Side-chain changes in a nanobody against a TIGR02301 family protein

The starting design is a 116-residue nanobody (VHH) that sits on a mostly helical surface of its target, a TIGR02301 family protein from Hyphomicrobiales. All structures and binding effects here are model predictions, not experimental findings. Numbering is sequential along each chain.

Target: MLRMAEVLGSLHYLRNLCGETSSEWRDRMDAIIAAENPDETERLRLVSSFNHGYRAFSDNYLRCTPSALAAIDRYMKEGESLSNEIISRYGN

Starting design: QVQLQESGGGLVQPGGSLRLSCAASGDTFNIFESGWYRQSPGKQRELVATITIDGYTNHVYSVKGRFTISRENAKNAWYLQMNSLKPEDTGVYYCHAETKSERESWGQGTQVTVSS

Structure prediction before any mutation:
Amino acid sequence: MLRMAEVLGSLHYLRNLCGETSSEWRDRMDAIIAAENPDETERLRLVSSFNHGYRAFSDNYLRCTPSALAAIDRYMKEGESLSNEIISRYGN
Amino acid sequence: QVQLQESGGGLVQPGGSLRLSCAASGDTFNIFESGWYRQSPGKQRELVATITIDGYTNHVYSVKGRFTISRENAKNAWYLQMNSLKPEDTGVYYCHAETKSERESWGQGTQVTVSS
Repeated sequence: MLRMAEVLGSLHYLRNLCGETSSEWRDRMDAIIAAENPDETERLRLVSSFNHGYRAFSDNYLRCTPSALAAIDRYMKEGESLSNEIISRYGN
Repeated sequence: QVQLQESGGGLVQPGGSLRLSCAASGDTFNIFESGWYRQSPGKQRELVATITIDGYTNHVYSVKGRFTISRENAKNAWYLQMNSLKPEDTGVYYCHAETKSERESWGQGTQVTVSS
């Protein structure tokens, strides 16, 4: 769960850098938090993980470069893999 | 390299309101996350609320719906609007900033007292 939050945070920064500005990825994180209904300690950890992922690129990726687009592709694939893993664990 | 100064604390009756202000100076352009913490007598300093540079706010459950953090980027300032104050909100309130490189800065603190 924490890694998923971090991936969404990184996508939040990179997709806003390389596309239209939106809150889509924060909204996805908020929807996951609402569905999981964690206690406050775990909720704060999830928010912190999201912000860590968001911050990780903000200092070094100032423009949408080929490197930024490659990072988006990698994080999109990781997010899909993590979603499939989560569904497998909880869907059974 | 970021200096923070709080203002707006004081004595207020239960149910009242206060607005805390934090003014930042120095290397403020790198501030990623701005916040408020508080420390009650005999307790550890605890988080109250944060706001990120993209405007995402986070409030702990004990203050959600009563306190609102906001940020005014042009003035390098952020605020804590405190409504429906309770005696348990009494404490020293500290503003806090964290840069993109994770350097932290703290203010000196401002006393908020909610007398019953």

In the binder's CDR2, Asp54 forms a salt bridge with target Arg26 and a hydrogen bond with His12, while Tyr56 lies against Arg26 and hydrogen-bonds to Asp30. Binder Asn58, His59 and Tyr61 engage target Arg43. CDR1 reaches target Asn51, Tyr54 and Arg55, and the CDR3 residues Glu98 and Glu102 pair with that same arginine. Each candidate changes the binder and is compared with the incumbent, the best design so far.

1. I53L+D54S+N58L, all in CDR2, is predicted to bind far worse, and no reliable pose emerges. Serine cannot reproduce Asp54's salt bridge to target Arg26, nor leucine Asn58's hydrogen bond to Arg43. Ile53 only grazes target Tyr54, so the polar losses are the likelier causes.

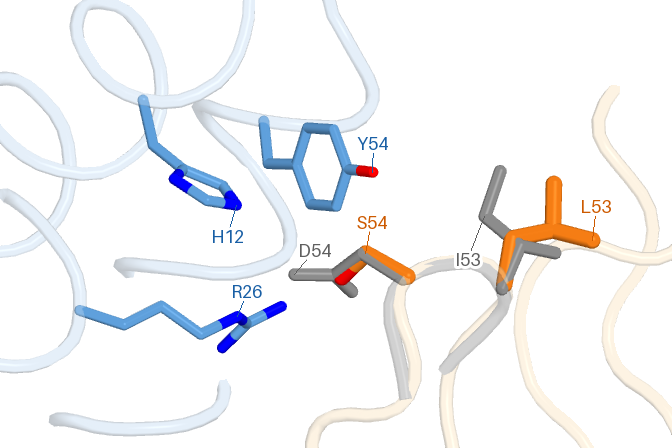
D54S and I53L overlaid on the incumbent's pose near target His12, Arg26 and Tyr54, with old side chains gray, new ones orange and target residues blue. The close-ups each come from a single predicted structure, whose polar contacts are dashed; the text goes by what most predictions agree on, which may be fewer bonds.

2. With D54N+N58Y, predicted binding is much weaker, again without a dependable pose. Asparagine keeps aspartate's shape but drops the charge facing target Arg26. That may be the problem, although the bulky tyrosine beside Arg43 could also be responsible.

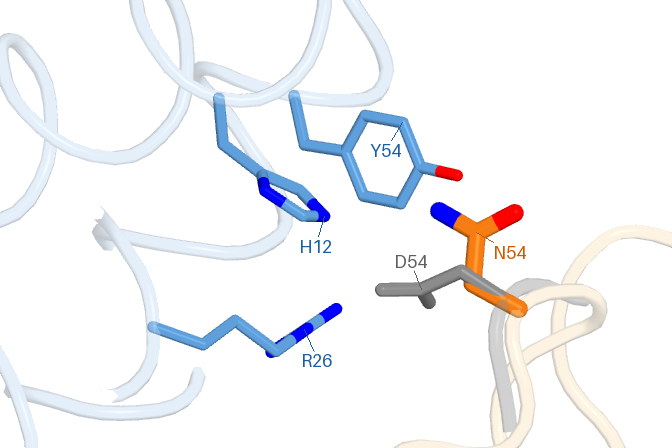
D54N overlaid near target His12, Arg26 and Tyr54.

3. D54Y+Y56S is predicted to impair binding severely. The complex is too uncertain to read, but both changes plausibly weaken the hold on target Arg26: one removes its acidic partner, the other the ring that covers it and bonds to Asp30.

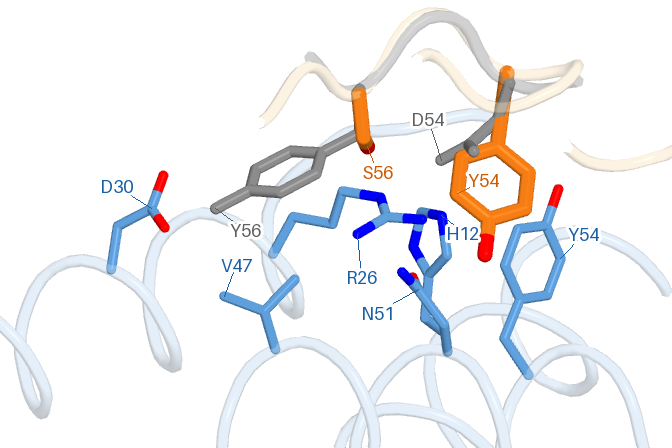
D54Y and Y56S overlaid near target His12, Arg26, Asp30 and Tyr54.

4. D54Q+E98Q+T99S is predicted to be very harmful, leaving no credible pose. The glutamines neutralize the binder's partners for target Arg26 and Arg55, which probably matters more than trimming Thr99, a residue that only brushes Arg55. The starting design remains the incumbent.

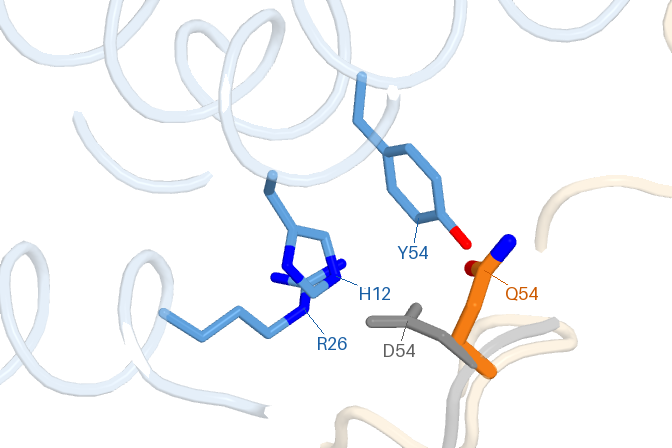
D54Q overlaid near target His12, Arg26 and Tyr54.

5. F29S+E102D+R103V is predicted to diminish binding. In CDR3, the shorter Asp102 keeps the salt bridge to target Arg55 but loses glutamate's packing against it. Positions 29 and 103 make no lasting target contact before or after, so any effect of theirs may come through loop shape.

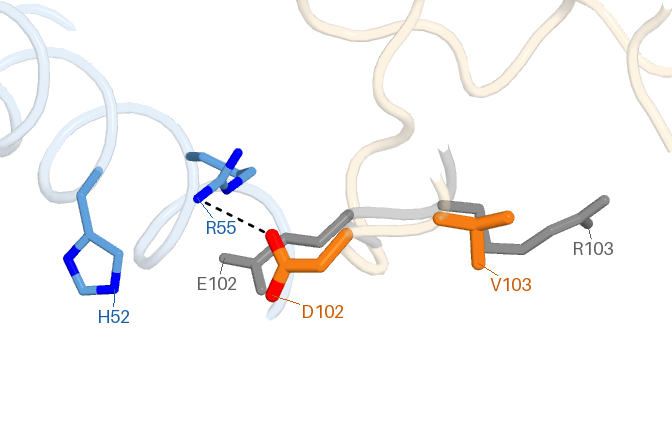
E102D and R103V with target His52 and Arg55.

6. N58V is predicted to improve binding and becomes the incumbent. This CDR2 position trades a hydrogen bond with target Arg43 for light contact with Arg43, Leu44 and Val47, and binder Tyr56 now packs against Val47 too. A small nonpolar side chain appears to suit this hydrophobic patch better than an amide.

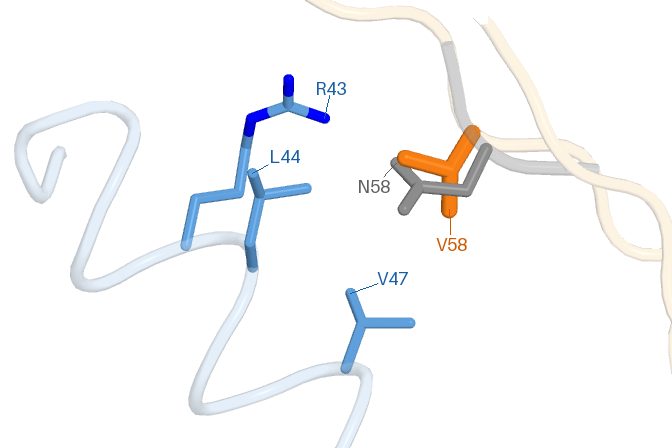
N58V with target Arg43, Leu44 and Val47.

7. For F32L+T52W, predicted binding is stronger, and both changes are carried forward. In CDR1, Leu32 keeps phenylalanine's contact with target Arg55 but leaves Asn51 and Tyr54. Trp52 in CDR2 covers those residues instead, giving up threonine's hydrogen bond to Arg26. Binder Glu98 gains packing on Arg55, while Asp54 loses its packing on Tyr54. The smaller leucine may make room for the indole, but neither change can be credited separately.

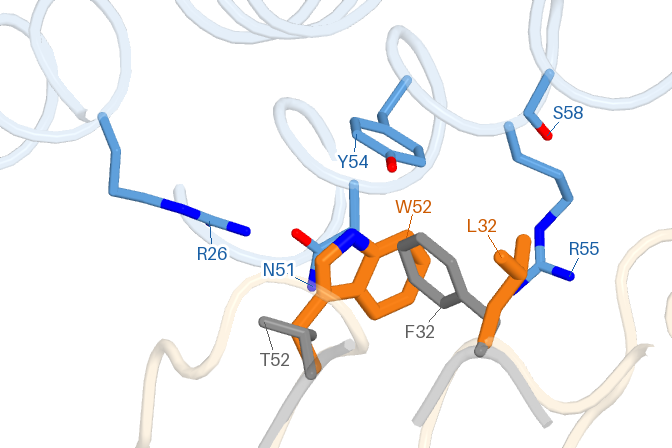
F32L and T52W with target Arg26, Asn51, Tyr54 and Arg55.

8. Y56F+E98I is predicted to bind much worse, with no trustworthy pose. Phenylalanine lacks the hydroxyl that Tyr56 offers target Asp30, and isoleucine cannot replace Glu98's salt bridge to Arg55. Either polar loss could account for the result.

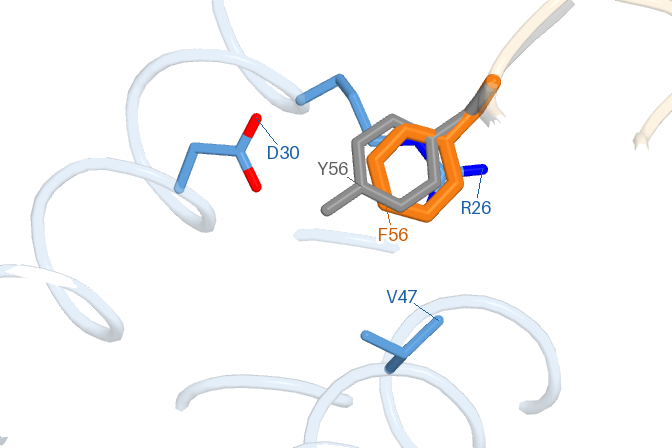
Y56F overlaid near target Arg26, Asp30 and Val47.

9. E102R is predicted to be harmless but brings no gain, and is not kept. In the incumbent, Glu102 only packs against target Arg55. Arginine preserves that packing and adds a hydrogen bond to target His52, a benefit perhaps offset by placing like charges close together.

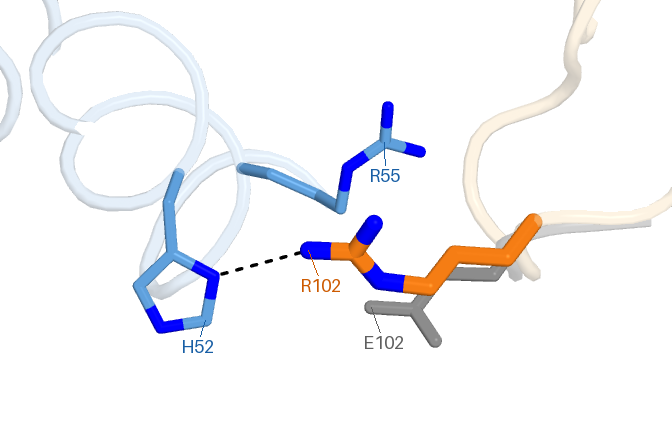
E102R with target His52 and Arg55.

10. S101H leaves predicted binding about the same, so the incumbent stands. Ser101 in CDR3 has no steady partner, whereas histidine reaches far enough to hydrogen-bond with target Asp59. Binder Glu98 meanwhile loses its packing on Arg55, which may cancel the gain.

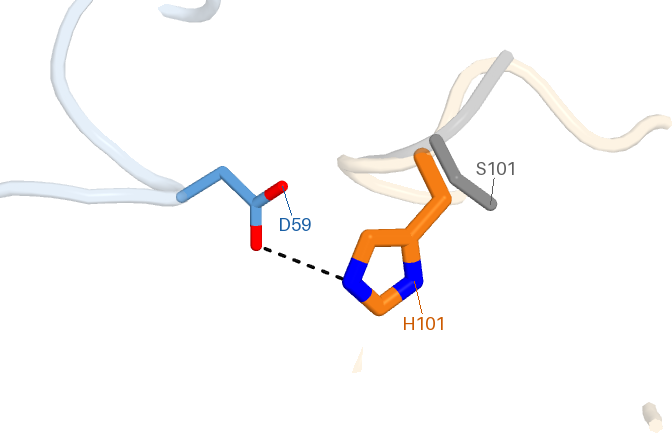
S101H with target Asp59.

11. Y56D+E98D is predicted to diminish binding sharply, and its pose is unreliable. Asp56 would put a negative charge beside target Asp30 and remove the ring lying on Arg26 and Val47. Asp98 keeps its charge but may reach Arg55 less easily.

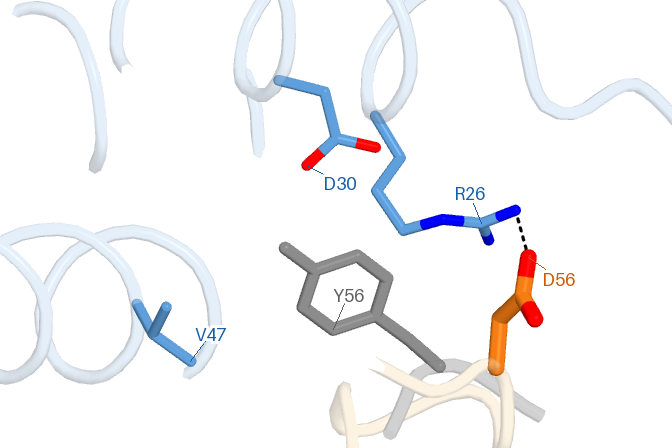
Y56D with target Arg26, Asp30 and Val47.

12. Predicted binding is far weaker with L32V+I53L+Y56T, for which no pose is convincing. In the incumbent, Leu32 rests on target Arg55 and Ile53 on Tyr54, and reshaping them could loosen both contacts. Threonine retains a hydroxyl but is probably too short to span target Arg26, Asp30 and Val47 as Tyr56 does.

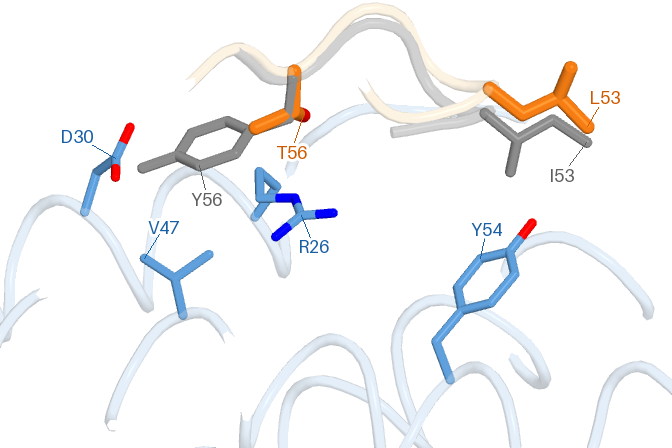
Y56T and I53L overlaid near target Arg26, Asp30, Val47 and Tyr54.

13. W52R+T99V is predicted to be strongly harmful and yields no settled pose. Arginine replaces the indole on target Asn51 and Tyr54 with a positive charge near Arg26 and Arg55, a likely source of repulsion. Thr99 bonds to Arg55 through its backbone, which valine could in principle still do.

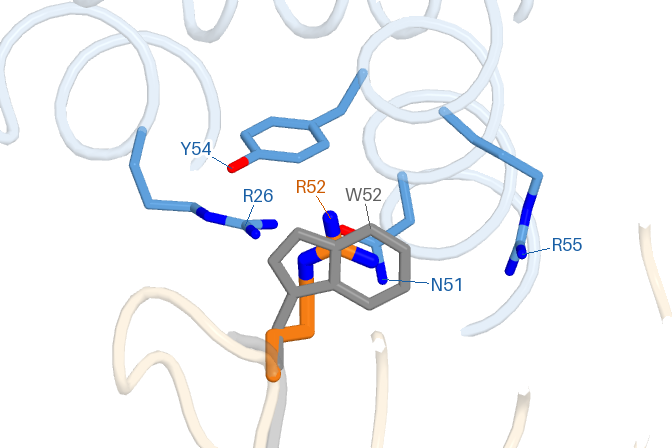
W52R overlaid near target Arg26, Asn51, Tyr54 and Arg55.

14. W52A+V58D+E102D is predicted to impair binding greatly. Ala52 only skims target Arg26 and Asn51, Asp102 loses touch with Arg55, and binder Tyr56 comes off Val47. Asp58 stays on Val47 and gains a salt bridge to Arg43, while binder Asp54 and Val60 gain packing on target Tyr54 and Leu44, respectively. These additions apparently cannot offset the lost surface.

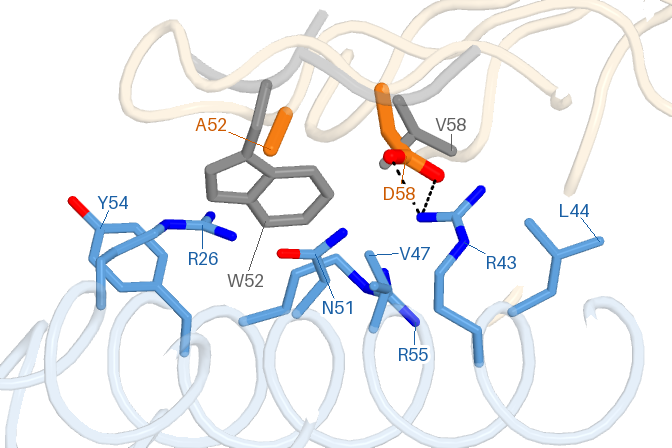
V58D and W52A with target Arg26, Arg43, Val47, Asn51 and Tyr54.

15. T99Q makes no appreciable difference to predicted binding and is set aside. Both residues hydrogen-bond to target Arg55 through the backbone, which probably explains why the side chain matters little.

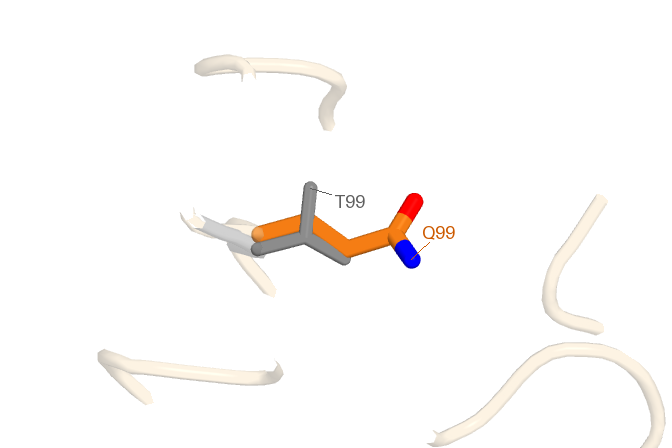
T99Q, with no target residue close enough to be drawn.

16. D54E is predicted to bind worse. Glutamate keeps the hydrogen bond to target His12, packs against it, and also bonds to and packs on Tyr54, but the Arg26 salt bridge disappears. Binder Leu32 replaces Ile53 against Tyr54. The extra methylene seems to misplace the carboxylate, so the right charge alone is not enough.

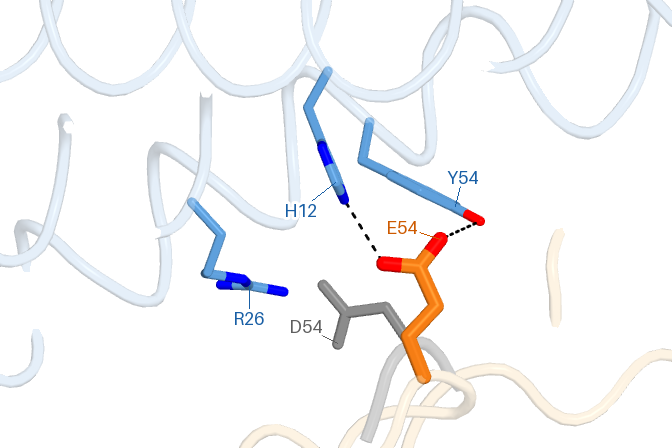
D54E with target His12, Arg26 and Tyr54.

17. W52Y is predicted to impair binding severely, with no well-defined pose. Tyrosine may fit against target Asn51 and Tyr54 less well than the broader indole. The contacts do not explain so large a loss, given that earlier incumbents manage with threonine here.

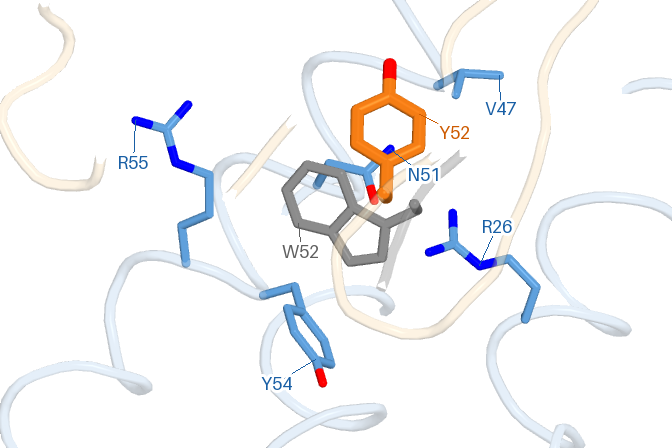
W52Y overlaid near target Arg26, Asn51, Tyr54 and Arg55.

18. Y56H+T99V+S101H is predicted to boost binding and becomes the incumbent. His56, another polar ring, still packs on target Arg26 and Val47 and hydrogen-bonds to Asp30, though it no longer packs against that aspartate. In CDR3, Val99 loses the backbone bond to Arg55, and Glu98 its packing there. His101 now rests on target Asp59 with a backbone hydrogen bond, and binder Lys100 bonds to the backbone of Ser58. S101H alone is predicted to be neutral, so the gain presumably requires at least one of the other changes.

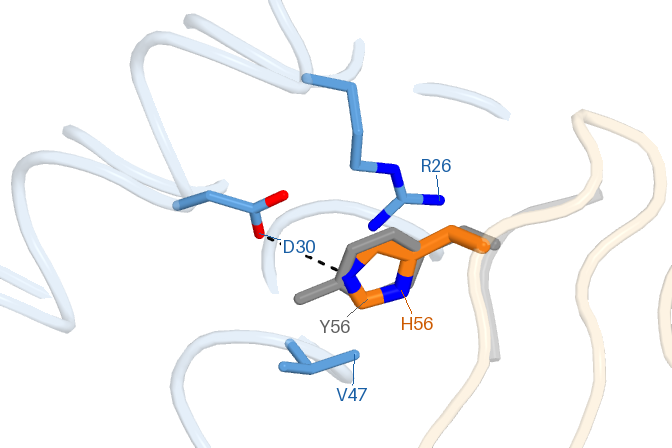
Y56H with target Arg26, Asp30 and Val47.

This incumbent is the best design overall. It carries F32L+T52W+Y56H+N58V+T99V+S101H, has a confidently modelled interface, and is predicted to bind far better than the starting design.

Final design: QVQLQESGGGLVQPGGSLRLSCAASGDTFNILESGWYRQSPGKQRELVATIWIDGHTVHVYSVKGRFTISRENAKNAWYLQMNSLKPEDTGVYYCHAEVKHERESWGQGTQVTVSS

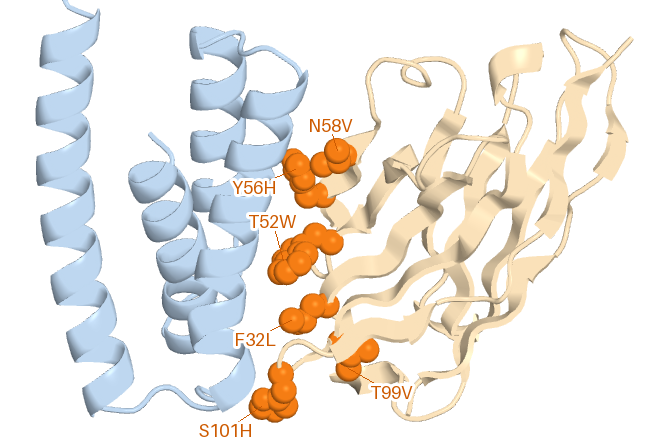
The final complex, with the target pale blue, the binder pale orange and side chains that differ from the start as orange spheres.

The predictions favor an interface centered on the binder's CDR2: aspartate at 54 for target Arg26 and His12, a ring at 56 that can hydrogen-bond to Asp30, and small, nonpolar valine at 58 against Val47. Tryptophan at 52, paired with leucine at 32, covers target Asn51 and Tyr54. Binder Glu98 pairs with target Arg55, and Lys100 and His101 extend the contact to Ser58 and Asp59. Binder Leu47, His59 and Tyr61 hold the region around target Glu40, Arg43 and Leu44 but are never varied. Positions 99 and 102 appear more tolerant.

The predictions disfavor lengthening Asp54 or replacing Trp52, even with tyrosine. On the less direct evidence of combined changes, they also argue against neutralizing Asp54, altering Glu98, or depriving position 56 of its ring or its hydrogen-bond donor.